Designing a nanobody against an HxlR-family transcriptional regulator, one round at a time

Target, a bacterial transcriptional regulator of the HxlR family: MKKQRKPSDFCCPVELTLNVIGGKWKSVILFYLINKGTLRFNEFRRLMPRITLQMLTNQLRELEVDGVVHREVYPQVPPKVEYSLTPFGKSLEPIILLMLEWGRRHEKRLLAGTGEGAEAPLEEMGAPVEVPVRPPRRAYPGRA
Starting binder, a nanobody (VHH): EVQLVESGGGLVQAGGSLRLSCVASGIILKGFINAWYRQPPGNERDWVATISRHVAVYADSVKGRFTVSRDNAKNTLYLQMNSLEPEDTATYYCWDYDHKIWGQGTLVTVSS

Predicted structure:
């Protein structure tokens, strides 16, 4: 799929980067590999419960083909399969960390889902606390 | 119990330096991604620096002045703060992305 793109499809280097890490799931997979080091397929599924089996398979395969992720099969019974970053994949680490922190800093705005005046806010009494940036714990200093 | 405990804050003159420490207990910082955040008086918590196993990234406002580091043997995250400015006044918190926990904070006050 990615090897079918033509040079004329890319007007700037950011597009080349997006061909490698673009979409919803590839950067999230890379975040977990940075944070956890080595993961098996089902560990990804537990960390990302909304990804489908087929999507995760396809995303990992594309990352492997692009040389970003290494898939290691250990010859034991039953076989153990692990995923980790290649040296080339590790070069993406600063980018992924900056994406993480940008998303964290703007989480409240981004989860609102709309600009001004587009949709009513999502409000529910007693709703679960899935507020993006969590406030500090009760004991945090600076409050009397 | 799992906790992060910051220390090293205090009052310092503009242009001065401080080194903050964050000691983890009940967890190992080998989760690879830890961060420093700060909360200026009356403001929301803001990102300062993030470190993984091999790299560190910084907010533009502190780049070149602050350095994050980690000693895995001492299970401690550090923030070296140089050329401090009054705008750096805040309570500084460490954060662990793997366990999603905050420390209790340490206050840094930079006087002009």
């Amino acid at each position: 799929m990615k090897k079918q793109r033509k040079p004329s499809d890319f007007c700037c280097p950011v597009e080349l980067t997006l061909n490698v890490i673009g979409g919803k799931w590839k950067s999230v997979i890379l975040f977990y590999l940075i944070n956890k080091g080595t993961l098996r397929f089902n560990e990804f599924r537990r960390l990302m419960p909304r990804i489908t089996l087929q999507m995760l398979t396809n995303q990992l395969r594309e990352l492997e083909v692009d040389g970003v992720v290494h898939r290691e099969v250990y010859p034991q019974v039953p076989p153990k399969v692990e995923y980790s970053l290649t040296p080339f994949g590790k070069s993406l680490e600063p980018i992924i960390l900056l994406m993480l922190e940008w998303g964290r800093r703007h989480e409240k705005r981004l989860l609102a889902g709309t600009g001004e005046g587009a949709e009513a806010p999502l409000e529910e009494m007693g709703a679960p606390v899935e507020v993006p940036v969590r406030p500090p714990r009760r004991a945090y200093p600076g409050r009397a | 119990e799992v906790q992060l405990v910051e220390s090293g804050g205090g009052l310092v003159q503009a242009g001065g330096s401080l080194r903050l420490s964050c000691v983890a207990s009940g967890i190992i910082l080998k989760g690879f991604i830890n961060a420093w955040y700060r909360q200026p008086p009356g403001n929301e918590r803001d990102w300062v620096a993030t470190i993984s196993r091999h790299v560190a990234v910084y907010a533009d406002s502190v780049k070149g002045r602050f350095t994050v580091s980690r000693d895995n043997a001492k299970n401690t995250l550090y923030l070296q703060m140089n050329s401090l400015e009054p705008e750096d006044t805040a309570t500084y918190y460490c954060w662990d992305y793997d366990h999603k926990i905050w420390g209790q904070g340490t206050l840094v006050t930079v006087s002009s």

Every structure and every outcome below was computed; nothing was measured, so a "better" binder means one predicted to bind better. Residues are numbered sequentially along each chain, not by an antibody scheme.

The site lies mostly on two helical stretches of the target, F31 to K36 and K90 to R104, with G37 and P128 in loops beside them. It mixes greasy residues (F31, I34, L97, L98, L100) with charged ones (K36, K90, E93, E101, R104). In the starting binder, I33 of CDR1 sat among F31, I34, N35 and L97. In CDR2, T50 and S52 hydrogen-bonded to E101 and E93, while V55 and V57 lay over P94. In CDR3, Y97 met L100 and E101, D98 formed a salt bridge with K36, and W95 rested on R104. Each round changed the current lead, which at first was this starting binder.

Round 1 was F32S+T50V+V55T. With these installed, the binder was predicted to be inferior to the current lead. F32, in CDR1, had covered N35 and K36; S32 only grazed N35. V50 gained a contact with L97 but lost the hydrogen bond to E101, and T55 kept V55's neighbors, E93 and P94. The small serine probably covered too little surface, though three mutations came together and none can be singled out. The lead stayed.

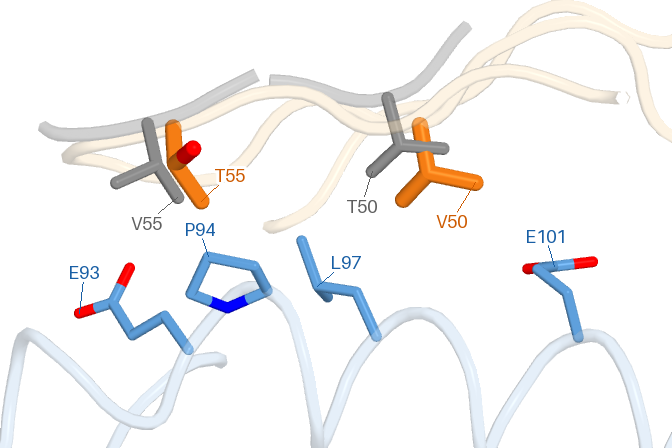
Close-up of V55T and T50V, with the old side chains in gray, the new ones in orange and target residues E93, P94, L97 and E101 in blue. Only one of the repeated predictions is pictured each time, with dashes for its possible hydrogen bonds; the text counts only contacts that most of the models share.

Round 2 tried Y97A alone; binding to the target dropped a long way, per model. Y97, in CDR3, had rested on L100 and E101 and hydrogen-bonded to E101. With A97 the model could not settle on a placement, so there were no new contacts to read. Alanine has neither the ring nor the hydroxyl, which likely explains the loss. The lead was kept.

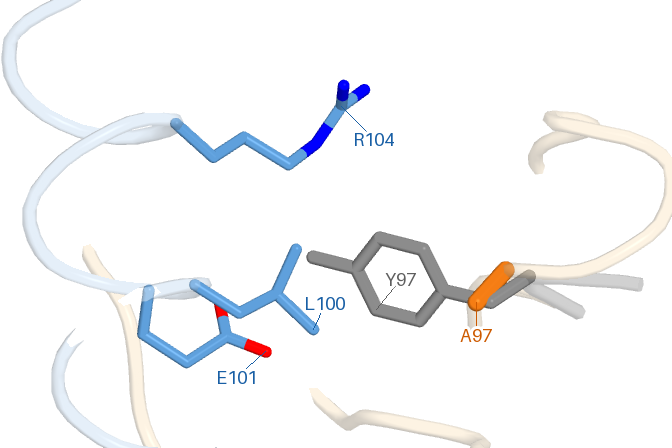
Close-up of Y97A beside target residues L100, E101 and R104.

Round 3 was S52D+V55P+Y97L; relative to the current lead, predicted binding deteriorated badly. Again no placement could be trusted. In the lead, S52 hydrogen-bonded to E93 and touched L97, V55 lay on E93 and P94, and Y97 held L100 and E101. An acidic D52 near the acidic E93 was probably unwelcome, but the shared blame cannot be divided. The lead did not change.

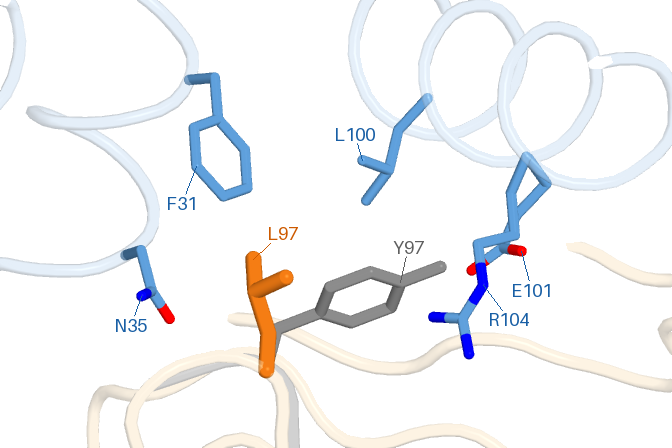
Close-up of Y97L, laid onto the earlier design's pose, with target residues F31, N35, L100, E101 and R104.

Round 4 was S52G alone. Once it was introduced, the predicted interaction between binder and target strengthened. G52 gave up the hydrogen bond to E93 and merely brushed E93 and L97. The pose shifted, however, and the neighboring R53 came to rest on I34 and made a backbone hydrogen bond to E93. Losing the small side chain seems to have let the loop sit better. S52G was carried forward.

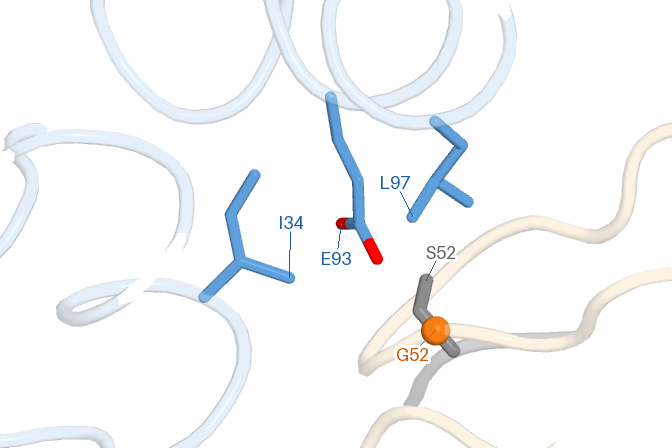
Close-up of S52G with target residues I34, E93 and L97.

Round 5 was K30D+V55S+Y97W. With these three, the binder's predicted hold on the target tightened. K30, in CDR1, had no lasting target contact, and neither did D30. S55 stayed on P94 and added hydrogen bonds to E93 from both backbone and side chain. W97 lay against L100 and R104 and kept the hydrogen bond to E101, and D98 gained one to N35. The broad aromatic W97 may have helped, but the gain belongs to the set. All three mutations joined the lead.

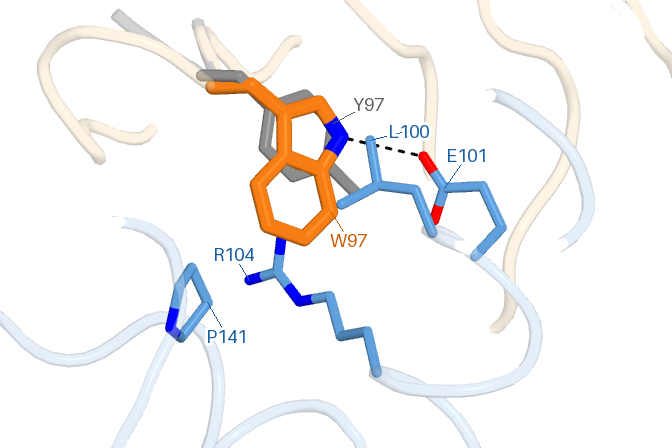
Close-up of Y97W, with the old binder laid onto the new pose and target residues L100, E101, R104 and P141.

Round 6 was I33L. With it installed, the binder was predicted to be far inferior. Yet L33 touched the same four residues, F31, I34, N35 and L97, and kept the backbone hydrogen bond to N35. Nearby, D98 lost its hydrogen bond to N35. Leucine is the same size as isoleucine but branches differently, so fit may matter here; the contacts alone do not account for so large a drop. I33 stayed.

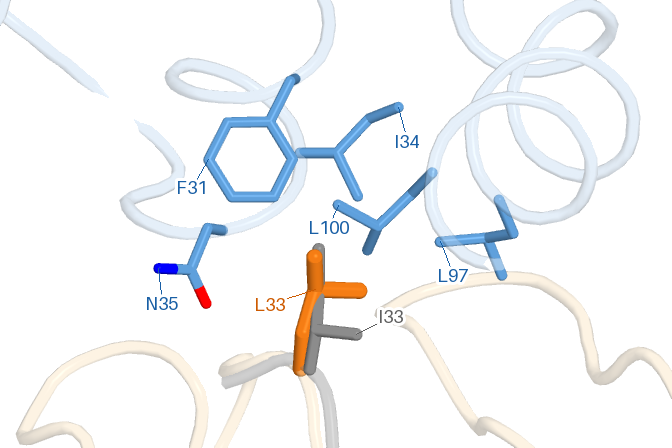
Close-up of I33L with target residues F31, I34, N35, L97 and L100.

Round 7 tried A35G+R53Y+S55E; binding fell heavily, per model. A35 had only grazed E101, and G35 lost even that. R53 had hydrogen-bonded to the backbone of I34 and N35; Y53 instead lay on I34 and G37. E55 lost the side-chain hydrogen bond to E93, and the pose shifted so that W97 and W102 both left R104. Placing E55 against E93 probably set two negative charges at odds, though the mutations were not separated. The lead held.

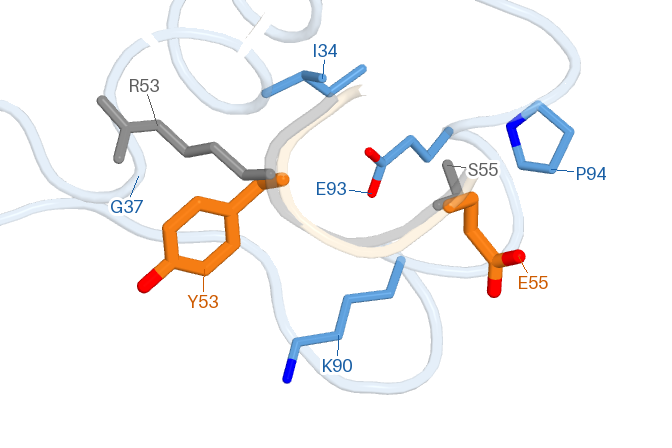
Close-up of R53Y and S55E, with the old binder laid onto the new pose and target residues I34, G37, K90, E93 and P94.

Round 8 was R53Y+W97E+D98K; relative to the current lead, predicted binding deteriorated. Y53 kept only the backbone hydrogen bond to E93. E97 gained a salt bridge with R104 but lost the hydrogen bond to E101. D98 had paired with K36, whereas K98 was pressed against it, and two positive charges side by side likely repel. The lead was unchanged.

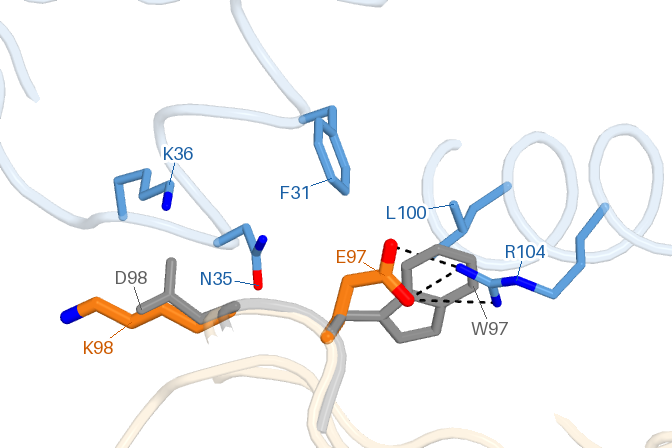
Close-up of W97E and D98K, with the old binder laid onto the new pose and target residues F31, N35, K36, L100 and R104.

Round 9 was F32G+G52S+V57T. Once these were introduced, the predicted interaction weakened severely. S52 regained its hydrogen bond to E93 and its contact with L97, while G32 still grazed N35 and T57 still covered P94, L97 and L98. But R53 lost its hydrogen bonds to the I34 backbone and to E93, and S55 lost its backbone one to E93. What S52 gained was perhaps outweighed by what its neighbors lost. The lead remained.

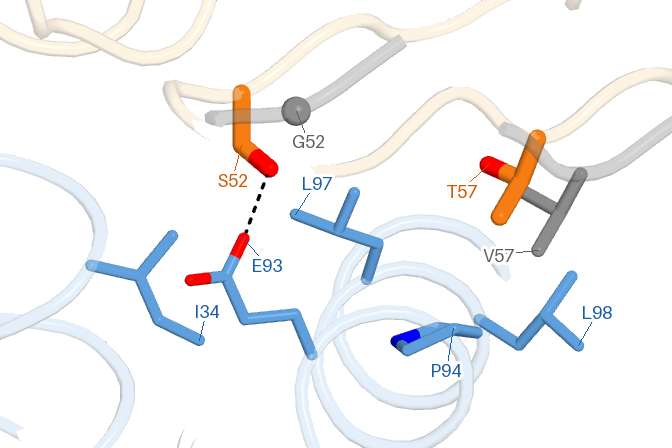
Close-up of V57T and G52S with target residues I34, E93, P94, L97 and L98.

Round 10 was G52N alone. With it, the binder's predicted hold loosened greatly. N52 touched I34 and hydrogen-bonded to E93, yet R53 again lost its hydrogen bonds to the I34 backbone and to E93. With nothing else changed, the likeliest reading is that a side chain at 52 disturbs the loop. G52 was retained.

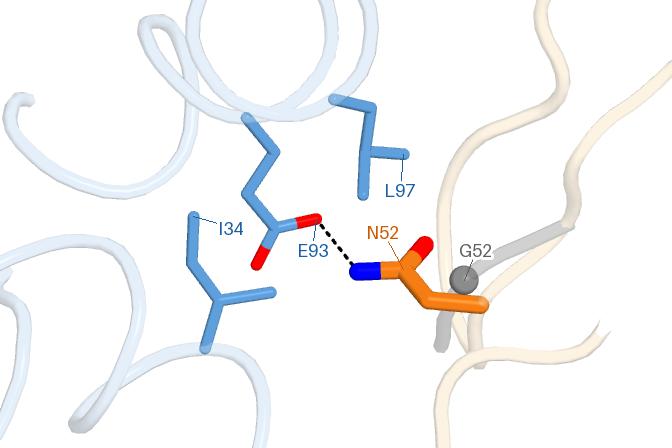
Close-up of G52N, with the old binder laid onto the new pose and target residues I34, E93 and L97.

Round 11 was F32M+G52D+R53W. With these installed, the binder was predicted to be far inferior, and the model found no dependable placement. At stake were F32's light touch on N35, G52's on E93 and L97, and R53's hydrogen bonds to I34, N35 and E93. As in round 3, D52 would have brought negative charge toward E93, a plausible but unproven cause. The lead stood.

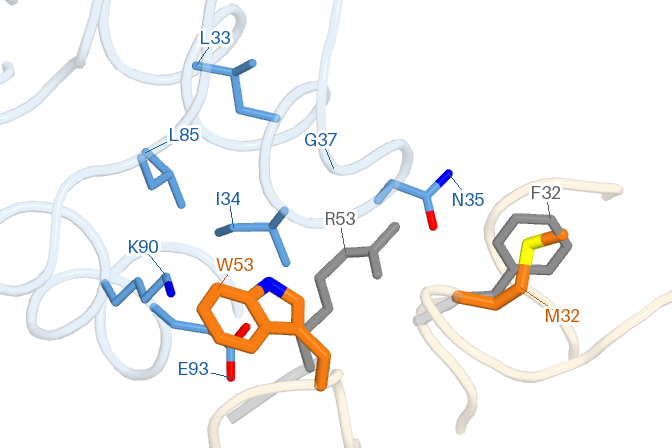
Close-up of R53W and F32M, laid onto the earlier design's pose, with target residues L33, I34, N35, G37, L85, K90 and E93.

Round 12 tried S55R+V57M+D98W; binding dropped steeply, per model. R55 lost the side-chain hydrogen bond to E93 but still lay on E93 and P94, and M57 kept all of V57's neighbors. W98 gave up the salt bridge with K36 for broad contact with F31, Y32, N35, K36 and L47. So many contacts would not suggest such a poor result, and they do not explain it. The lead was kept.

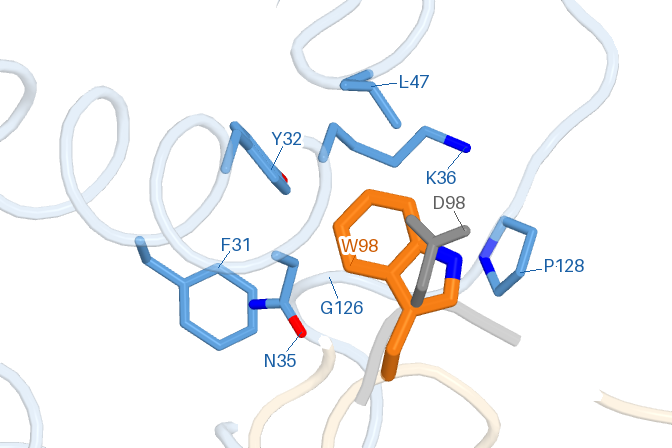
Close-up of D98W with target residues F31, Y32, N35, K36, L47, G126 and P128.

Round 13 was R53Q+S55Y+D98Q; relative to the current lead, predicted binding deteriorated. Q53 kept a hydrogen bond to the I34 backbone but not to that of N35. Y55 spread over S91, E93 and P94 without S55's side-chain hydrogen bond. Q98 left N35 and K36 altogether for V133, and that desertion may have cost the most, though the three were not tested apart. The lead did not move.

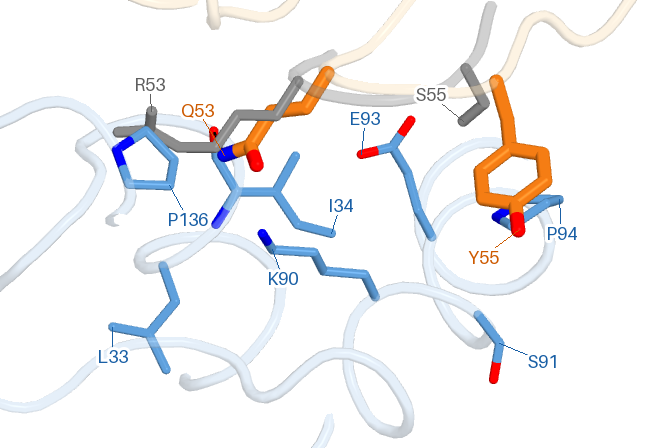
Close-up of R53Q and S55Y with target residues L33, I34, K90, S91, E93, P94 and P136.

Round 14 was A35I+T50N+D98E. Once these were introduced, the predicted interaction weakened drastically. E98 kept both the salt bridge with K36 and the hydrogen bond to N35. I35 grazed L100 instead of E101, and N50 hydrogen-bonded to the backbone of L97 rather than to E101. Losing T50's grip on E101 is one likely cause, with A35I also in play. The lead persisted.

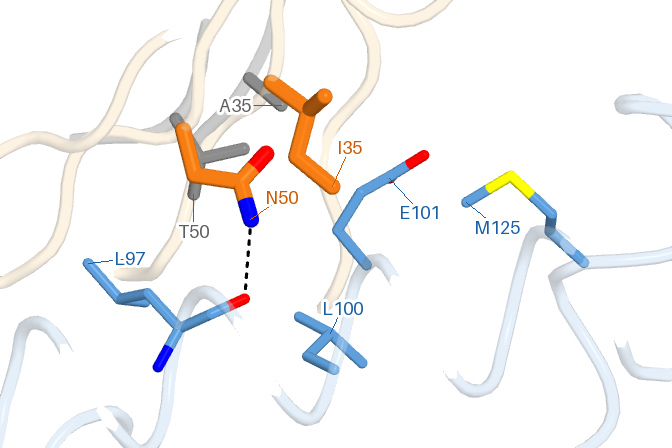
Close-up of T50N and A35I with target residues L97, L100, E101 and M125.

Round 15 was I33M+R53P+S55L. With these, the binder's predicted hold loosened severely, and no placement could be relied on. I33's greasy contacts, R53's hydrogen bonds and S55's hold on E93 and P94 were all put at risk together. L55, for one, has no polar group to replace the side-chain hydrogen bond to E93. The lead stayed as it was.

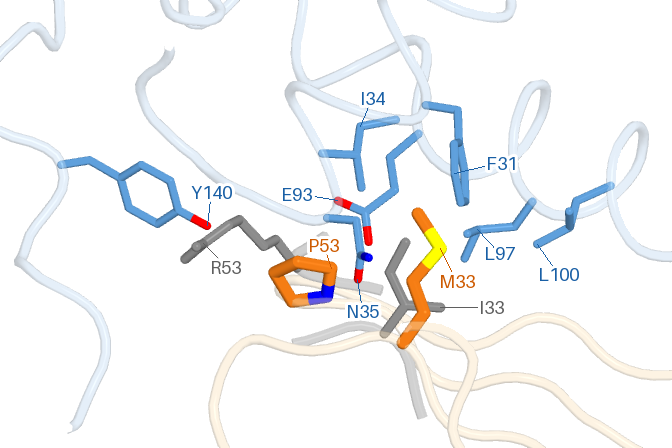
Close-up of I33M and R53P with target residues F31, I34, N35, E93, L97, L100 and Y140.

Round 16 was F32L+N34L+D98L. With these installed, the binder was predicted to be superior to the current lead. L32 rested on N35 more firmly than F32 had. N34, in CDR1, had no lasting target contact, and nor did L34. L98 gave up the salt bridge with K36 and the hydrogen bond to N35, but lay against Y32, N35 and K36, while W97 gained F31. Leucine's compact greasy side chain probably suits that patch, though the credit is shared. All three mutations were carried forward.

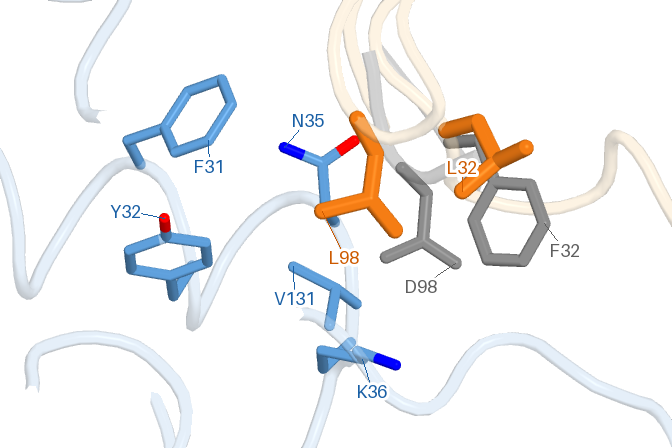
Close-up of D98L and F32L with target residues F31, Y32, N35, K36 and V131.

That lead was the best of the whole series, predicted to bind far better than the starting binder. It carries K30D, F32L, N34L, S52G, V55S, Y97W and D98L.

Final binder: EVQLVESGGGLVQAGGSLRLSCVASGIILDGLILAWYRQPPGNERDWVATIGRHSAVYADSVKGRFTVSRDNAKNTLYLQMNSLEPEDTATYYCWDWLHKIWGQGTLVTVSS

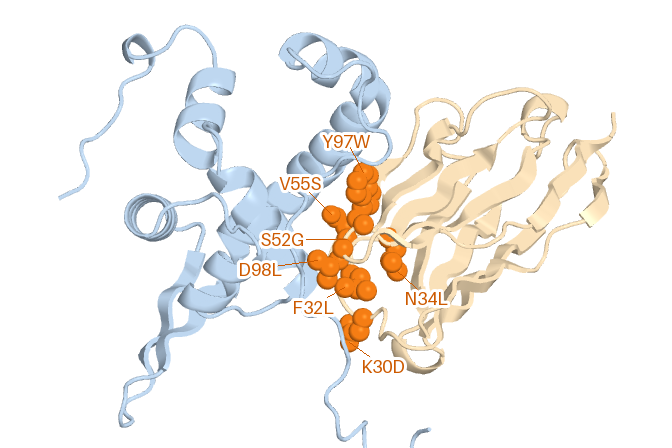
The whole final complex, with the target in pale blue, the binder in pale orange and the side chains that differ from the start as orange spheres.

What, then, does this target want? The predictions favor a large aromatic at 97, lying against L100 and hydrogen-bonding to E101: alanine alone was ruinous, and tryptophan came in with a winning set. They favor isoleucine at 33, where even leucine failed alone, and glycine at 52, where asparagine failed alone and aspartate appeared only in failing sets. The remaining lessons are softer, because the mutations came in groups. Serine at 55 looks well matched to E93 and P94, and glutamate there looks risky. Arginine at 53 and threonine at 50 are best left alone, since every set that replaced either one fared worse. Valine at 57 appears sound over P94, L97 and L98. At 98, compact and greasy leucine was favored beside Y32, N35 and K36, while lysine, glutamine, glutamate and tryptophan all sat in losing sets. At 32, leucine arrived with a gain, and serine, glycine and methionine with losses. Above all, the predictions advise against adding negative charge near E93, and against judging a mutation by its number of contacts alone.